# Shaping a minibinder against a xylanase carbohydrate-binding domain

The target was the CBM-cenC domain of endo-1,4-beta-xylanase A from Thermotoga maritima, and the binding site lay along the edge of a beta sheet and its neighbouring loops.

Target sequence: MVATAKYGTPVIDGEIDEIWNTTEEIETKAVAMGSLDKNATAKVRVLWDENYLYVLAIVKDPVLNKDNSNPWEQDSVEIFIDENNHKTGYYEDDDAQFRVNYMNEQTFGTGGSPARFKTAVKLIEGGYIVEAAIKWKTIKPTPNTVIGFNIQVNDANEKGQRVGIISWSDPTNNSWRDPSKFGNLRLIK

Starting minibinder, 79 residues: MEEEGKKIVKKYLDKIDLDVDLDEIKLLTTRYDEKRKYLYLTFSANFPEFGELEVILRYKEENGELKLENPDLKLVKKK

Modelled complex:
């Protein structure tokens, strides 16, 4: 999977600023659990600047639940970053997993930290909007830098059971432990 | 188990550049999920920049042994 992110600094407030229209839209179509016609998916745009990677996800998910005690089994978005793009079979120091649910509650897998993650969430008809900023840890990117990237949508039913896992690059549900499942994101001006 | 868990939590937080004294890490709860065969130890630490962070140590039980997996973290809003 290959995509581009334009240089730009949006405001993280749950409103879709016009600057988001300058950058490529990608879609979650890699199915690890469930199906594209039944389970939550997202249309996604990515921006970057010297300080942050910025992610917009417009999530189609008509049934929202966060009752499960496991955050990864709640209706949520997970963002995965491999800053040096080594795509090793295990997380290195530059690899990180960030999660935010539809109520803007933040959780973190390996390498993720609240010191690096800003989020806003807005409920809309049939789903929710996530805006996120992730502070760079190991690189200071320049135009044409390529990073490893994935974004995953977790879909919980009304009973609090996870029934969908659909991402941009990983049909195997292994992004939480294996950066080789990430796609390539080119940071452009 | 509590003291060993605090040391594990401290070591992990250092790896992600979150500084806290060992004495400020508190065990909140212990939970065993019989169906999934997981033991969860939830610790708490407070940070001026963003508030309370819960650190969940996860031990998978296999063949009578507990294997520590990477923790999951939860930000608890202070407001």
């Amino acid at each position: 999977m290959v995509a581009t992110a334009k240089y730009g600094t949006p405001v993280i407030d749950g409103e879709i600023d016009e600057i988001w229209n300058t950058t490529e839209e990608i879609e979650t179509k890699a199915v690890a659990m469930g199906s594209l016609d039944k389970n939550a998916t997202a249309k996604v745009r990515v921006l970057w600047d010297e300080n942050y990677l910025y992610v917009l996800a417009i999530v189609k998910d008509p049934v929202l639940n966060k009752d499960n005690s496991n955050p990864w089994e709640q209706d949520s978005v997970e963002i995965f970053i491999d800053e040096n793009n080594h795509k090793t079979g295990y997380y290195e120091d530059d690899d990180a997993q960030f999660r935010v649910n539809y109520m803007n509650e933040q959780t973190f897998g390996t390498g993720g930290s609240p010191a690096r993650f800003k989020t806003a969430v807005k409920l809309i008809e049939g789903g929710y909007i996530v805006e996120a900023a992730i502070k760079w840890k190991t690189i200071k990117p320049t135009p044409n830098t390529v990073i490893g990237f994935n974004i995953q949508v977790n879909d919980a039913n009304e009973k609090g059971q996870r029934v969908g896992i659909i991402s941009w690059s990983d049909p195997t549900n292994n992004s939480w432990r294996d950066p080789s499942k990430f796609g390539n994101l080119r940071l452009i001006k | 188990m509590e003291e060993e868990g605090k040391k594990i939590v401290k070591k992990y937080l250092d790896k992600i550049d979150l500084d806290v004294d060992l004495d400020e890490i508190k065990l909140l709860t212990t939970r065993y999920d019989e169906k999934r065969k997981y033991l969860y130890l939830t610790f708490s630490a407070n940070f001026p920049e963003f508030g309370e962070l819960e650190v969940i140590l996860r031990y998978k039980e296999e063949n009578g042994e507990l294997k520590l997996e990477n923790p999951d973290l939860k930000l608890v809003k202070k407001k």

On the target, the site comprised the strand from Q106 to T110, the strand residues Q97 and R99, and a glycine-rich loop leading to a helical turn at P114 and A115. Other loops supplied S69 to E73, K137 and W176. All structures and outcomes here were computed predictions, and none was tested by experiment.

In the starting model, binder strand 4 paired with the target's strand, with backbone hydrogen bonds from binder L73 and L75 to target F108 and Q106. Each round made one or more swaps in the binder, always starting from the baseline, the best design so far. Both chains began with an N70, so the two need telling apart.

## Strand 4 and the edge of the target's sheet

Round 1 tried E24D and N70Y, and compared with the baseline the binder showed a predicted loss of affinity. Binder position 24 made no lasting contact in either form. The tyrosine lay against target T110, W176 and R177 but gave up the asparagine's hydrogen bond to T110. Binder R36 also lost its salt bridge to target E73, so the new packing may not have repaid the polar contacts lost.

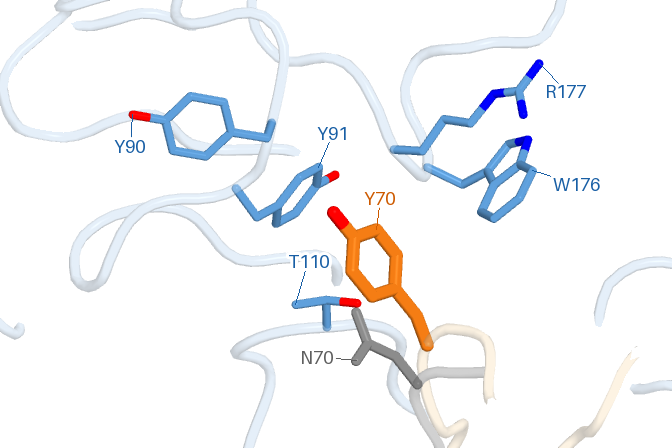
N70Y near target T110, W176 and R177, with the old side chain gray, the new one orange and target residues blue. In every panel, a dashed line is a polar contact in that particular model; the description keeps to bonds found in a majority of the models.

With Y12F and N70Y in place in round 2, the binder was predicted to underperform the baseline. Lacking a hydroxyl, binder F12 lost the hydrogen bond to the backbone of target G111, while binder Y70 only grazed target T110 and W176. The salt bridge to target E73 disappeared again.

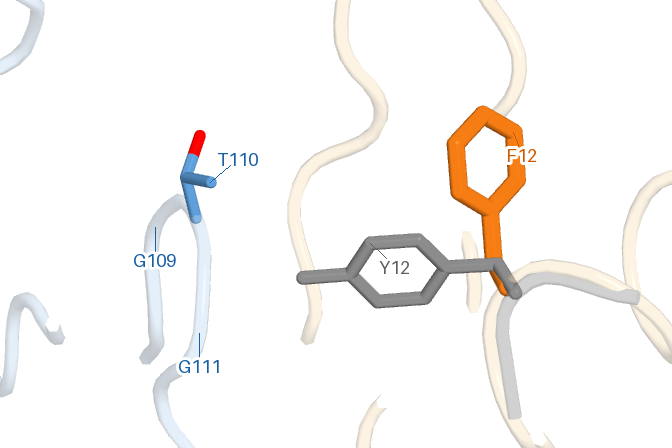
Y12F beside target G109, T110 and G111.

In round 3, the modelled affinity conferred by L18V, R58I and L75T trailed that of the baseline. Binder I58 still met target W72, but binder V18 lost a faint contact around target P114. Binder T75 touched that proline yet no longer bonded to the backbone of target Q106, suggesting a loosened end to the strand pairing.

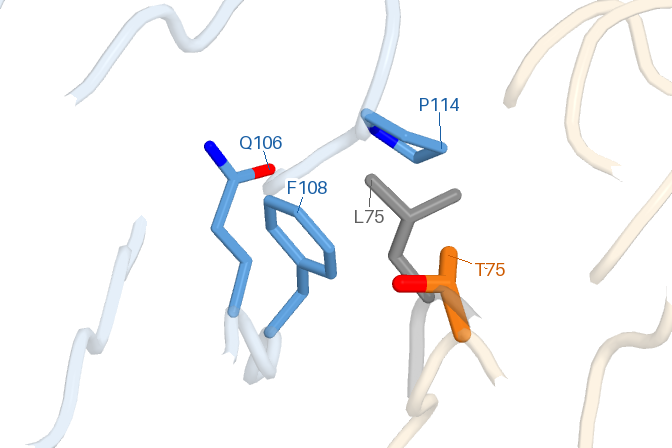
L75T with target Q106, F108 and P114.

Round 4 combined D17T, D72V and K77Y, with little predicted consequence for complex formation, so the starting design remained the baseline. Binder positions 17 and 77 lost only glancing contacts. Binder V72 stayed against target W72 but could not keep the aspartate's salt bridge to target R99. New contacts, including a hydrogen bond from binder R31 to target S69, may have compensated.

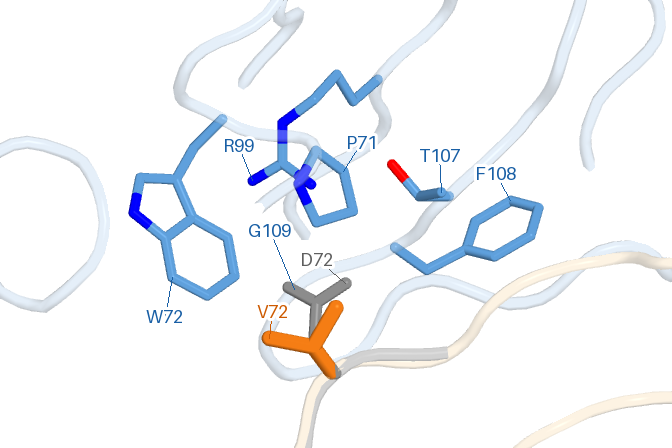
D72V among target P71, W72, R99 and T107.

Round 5 introduced L68F and P71A, and the binder showed a slight gain in predicted affinity over the baseline. Both swaps were carried forward. Their own contacts did not explain the gain, since binder F68 had no stable partner on the target and A71, like the proline, only brushed its strand. Replacing proline frees the backbone, which may have let strand 4 settle differently. Elsewhere, binder Y12 moved its hydrogen bond from target G111 to G109, and binder Y40 gained one to target N70.

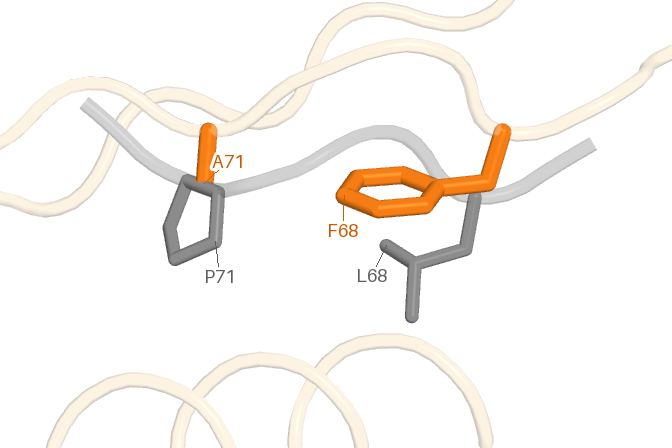
P71A and L68F, with no target residue near enough to draw.

## Around the glycine-rich loop and target F108

With Y12S and I16H in round 6, the binder fell far below the baseline in the prediction. Binder S12 no longer reached target G109, although binder H16 made a hydrogen bond to the backbone of target G112. Glycines leave a flat surface that may suit large, mostly nonpolar side chains, but neither swap could be blamed separately.

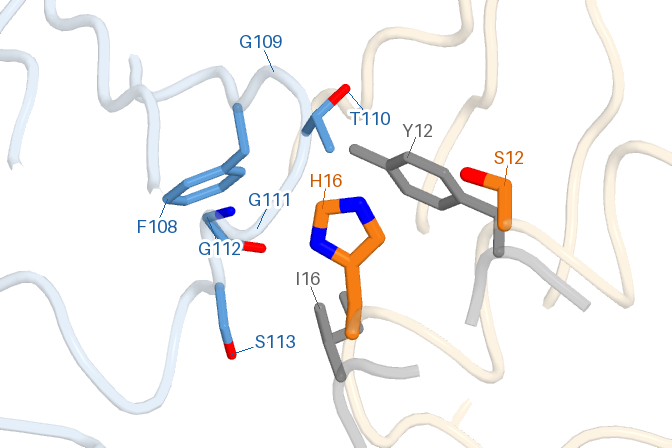
I16H and Y12S along target F108 to S113.

In round 7, the affinity expected from R36N, L73M and K74L fell short of the baseline's. Binder M73 kept the leucine's contacts with target F108, and binder L74 touched target P71 as well as T107. Neutral N36 on the binder, however, lost the salt bridge to target E73, a plausible contributor to the decline.

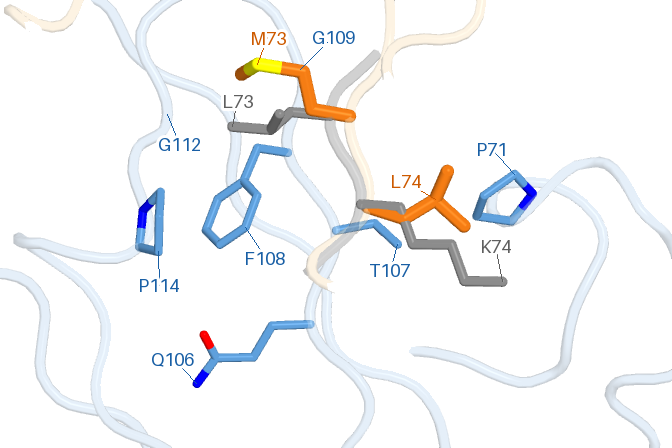
L73M and K74L with target P71, T107 and F108.

Round 8 brought I16H, F50W and D72M, and the computed consequence for complex formation was a large loss. The binder could not be placed reliably, so no new contacts could be read. The swaps had altered three contact points at once, facing the target's glycine-rich loop, its helical turn, and its W72 and R99.

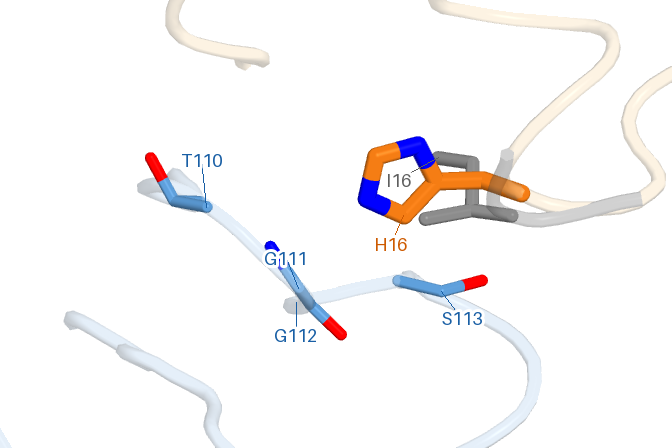
I16H with target T110, G111, G112 and S113.

The round 9 binder, carrying R31N, N70S and L73Q, showed a large loss of predicted affinity against the baseline. Binder N31 lost the arginine's hold on target S69 and N70, and binder Y40 also let go of target N70. Binder S70 scarcely reached target W176. Since binder Q73 preserved the pairing with target F108 and added a hydrogen bond to target G109, the weakened loop contacts offered the more visible explanation.

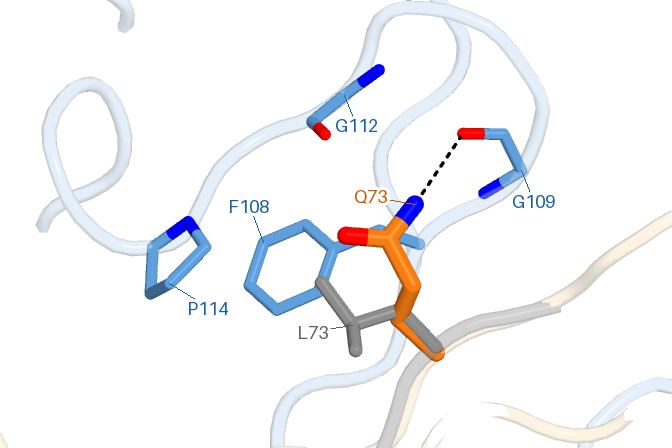
L73Q near target F108, G109 and P114.

## The patches around target W72 and P114

With D19N, R58F and V76K in round 10, the binder roughly matched the baseline in the prediction, and the swaps were not kept. Binder positions 19 and 76 stayed out of steady contact. Binder F58 rested on target W72, which the arginine had only skimmed, but binder Y40 lost target N70. Gains and losses may have cancelled.

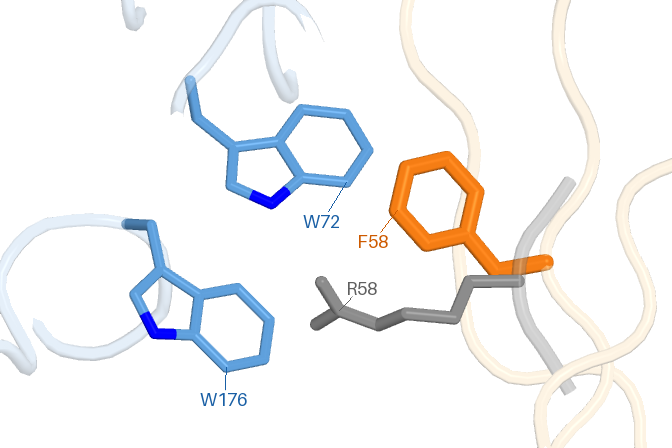
R58F beside target W72 and W176.

In round 11, the modelled affinity with N70W and L75V trailed the baseline's. Binder W70 reached target W72 in addition to W176. Binder V75 touched target P114 but lost the backbone bond to target Q106, just as threonine, another beta-branched residue, had done. More nonpolar contact was not enough here.

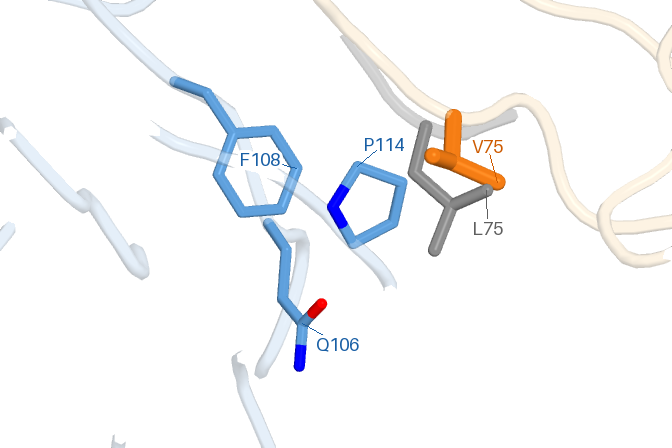
L75V with target Q106, F108 and P114.

Round 12 tested F50I alone, which made little predicted difference to complex formation and was not retained. The isoleucine still covered target P114, though no longer A115. This small nonpolar patch seemed to accept an aliphatic side chain about as readily as a ring.

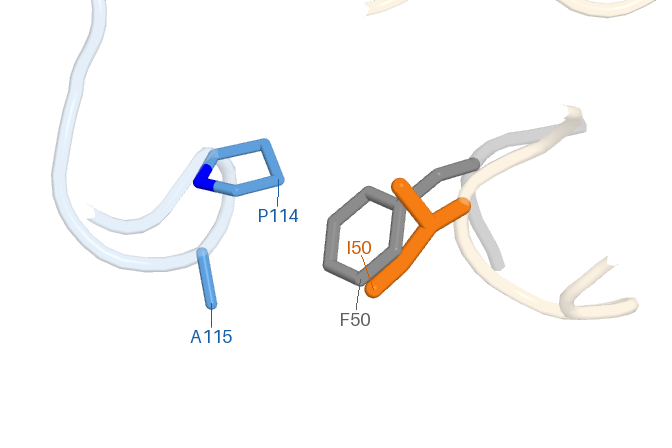
F50I next to target P114 and A115.

The round 13 binder, carrying R31H and D72L, lost predicted affinity relative to the baseline. Binder H31 no longer engaged target S69 or N70, and binder L72 lay on target P71 and W72 without the salt bridge to R99. Binder R36 and Y40 also lost their polar links to target E73 and N70. Because round 4 had tolerated losing the bridge to target R99, this wider release of the loop may have mattered more.

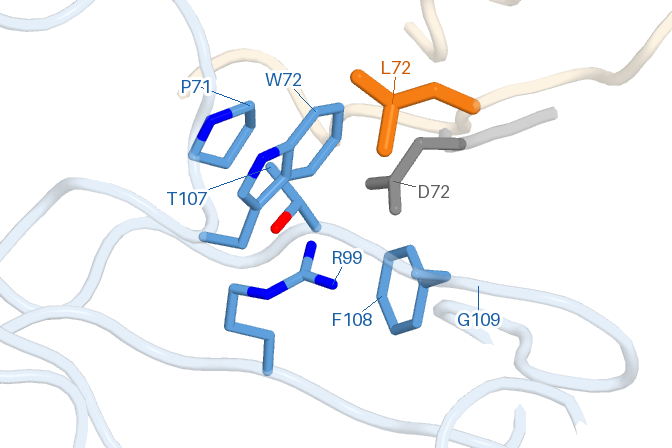
D72L among target P71, W72 and R99.

With A71W and L75H in round 14, the binder was expected to underperform the baseline. Binder W71 covered target G109 and T110 and hydrogen-bonded to the latter, while binder H75 retained the backbone bond to target Q106. Binder Y12 lost its bond to target G109, but that had also happened without evident cost in round 12. The contacts left this result unexplained.

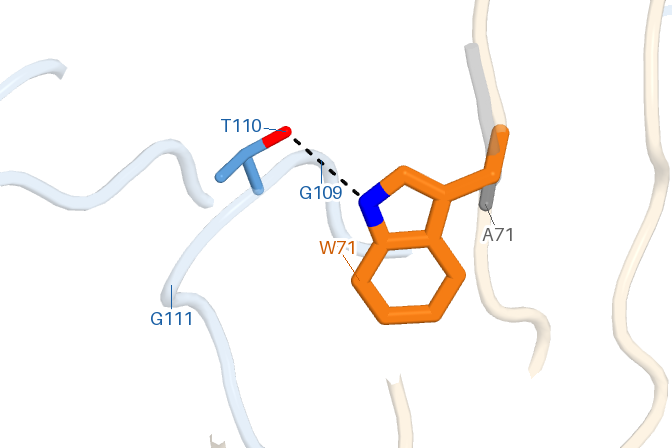
A71W beside target G109, T110 and G111.

## Target G109, the tryptophans and the binder's tail

In round 15, the predicted affinity conferred by Y12F slightly exceeded the baseline's, and the swap was carried forward. The ring now rested against target G109 in place of the tyrosine's hydrogen bond to its backbone. A partly buried hydroxyl must shed water, so that bond may have been worth little. The result also suggested that Y12F had not driven the loss in round 2, although the background differed.

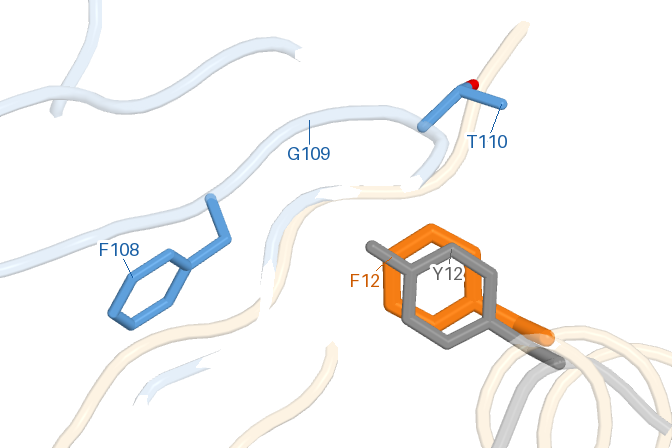
Y12F with target F108, G109 and T110.

Round 16 made the single swap R58M, with essentially no computed effect on complex formation, and the baseline stood. Binder M58 settled on target W72 while binder I56 lost contact with it, so one nonpolar partner may simply have replaced another. Elsewhere, binder K78 gained a salt bridge to target E105, and binder F12 left target G109.

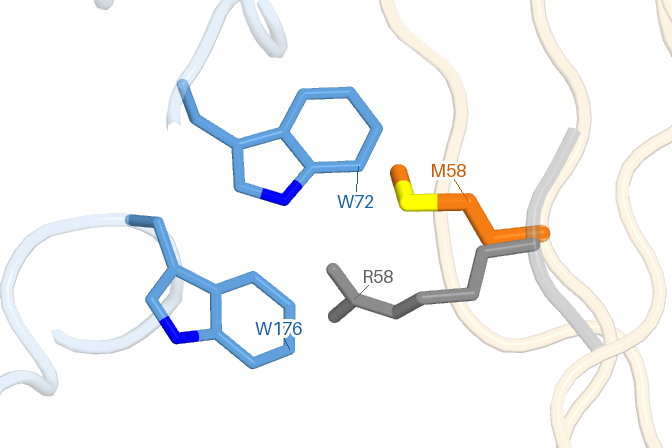
R58M near target W72 and W176.

Round 17 combined E24D, T30V and N70Y, and the binder showed a gain in predicted affinity over the baseline. All three swaps were kept. Binder D24 and V30 made no stable target contacts. Where the asparagine had rested only on target W176, binder Y70 fitted against target W72, Q97, G109 and W176 and hydrogen-bonded to Q97 and R99. Tyrosine suits such a pocket, offering a ring to the tryptophans and a hydroxyl to the polar side chains.

The same tyrosine had missed those hydrogen bonds in rounds 1 and 2. The intervening L68F and P71A, or the accompanying T30V, may have helped position it, but no variant isolated the cause.

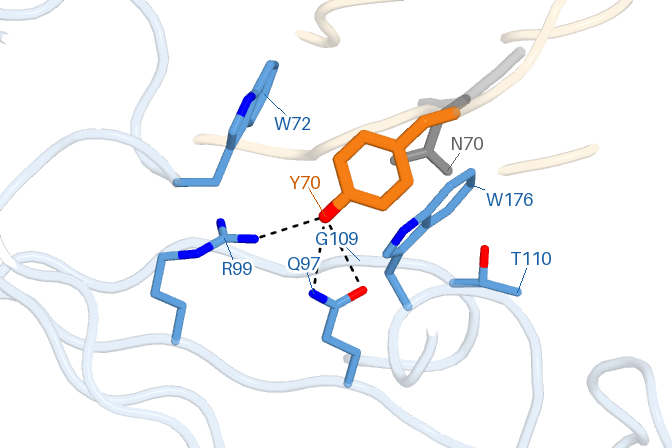
N70Y among target W72, Q97, R99, G109 and W176.

With K78P in round 18, the binder was predicted to underperform the new baseline. Neither residue held a steady target contact, yet binder F50 came away from target P114 and A115, and binder I16 from target G112. Proline may have constrained the tail in a way that shifted the binder's seating.

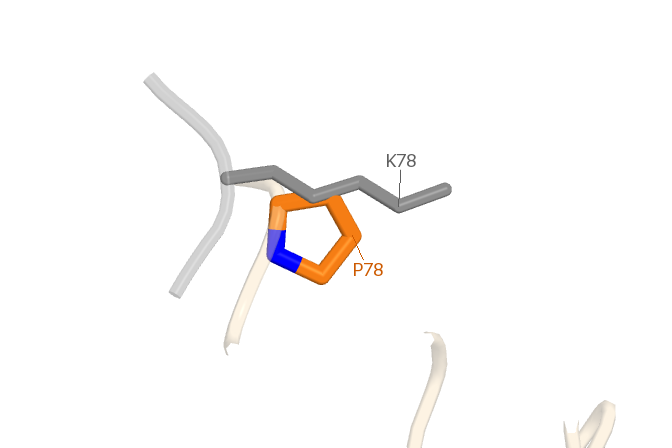
K78P, with no target residue near enough to draw.

In round 19, the modelled affinity with D72Y and K74Y lagged far behind the baseline's. Binder Y74 still lay on target T107, while binder Y72 covered target P71 and W72 without the salt bridge to R99. Binder Y40 lost its contacts with target N70 and W72, suggesting that the added bulk had crowded it off the loop.

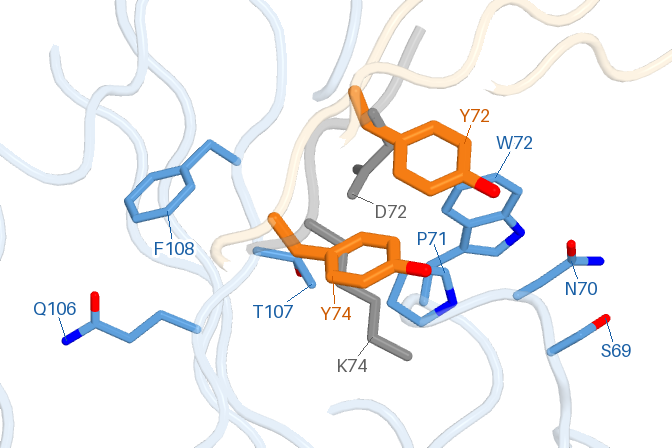
D72Y and K74Y with target N70, P71, W72 and T107.

## The whole interface

The best design was that of round 17, carrying Y12F, E24D, T30V, L68F, N70Y and P71A. It was predicted to bind far better than the start, with a confidently modelled interface.

Final sequence: MEEEGKKIVKKFLDKIDLDVDLDDIKLLTVRYDEKRKYLYLTFSANFPEFGELEVILRYKEENGELKFEYADLKLVKKK

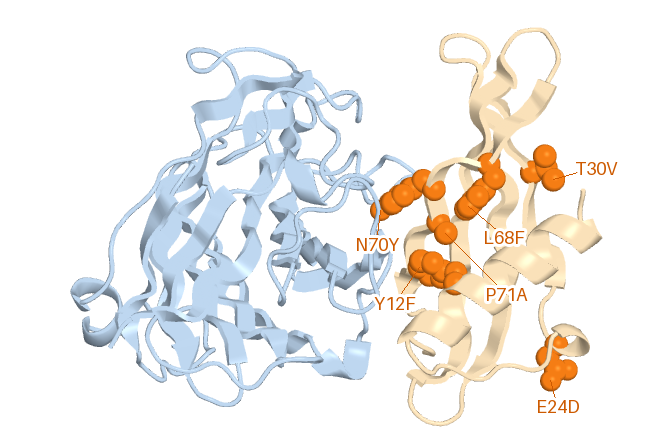
The final complex, with the target pale blue, the binder pale orange and side chains that differ from the start as orange spheres.

The predictions favored a binder strand paired with the target's sheet through L73, with a tyrosine at binder position 70, provided it could reach target Q97 and R99. That fit appeared with a small alanine beside it. Binder D72 supplied a compact, charged partner for target R99, although valine was tolerated in one combination. Along the target's glycines, the preferred binder residues were the nonpolar F12 and I16. Over target P114, they were L75 and either phenylalanine or isoleucine at position 50. Binder R31, R36 and Y40 provided the long polar side chains that held the target's S69 to E73 loop, while binder position 58 appeared permissive.

The predictions argued against proline at binder position 78. Less certainly, because these swaps came in groups, they also disfavored serine at 12, histidine at 16, shorter residues at 31 and 36, bulky residues at 72, and replacing the leucine at 73 or 75.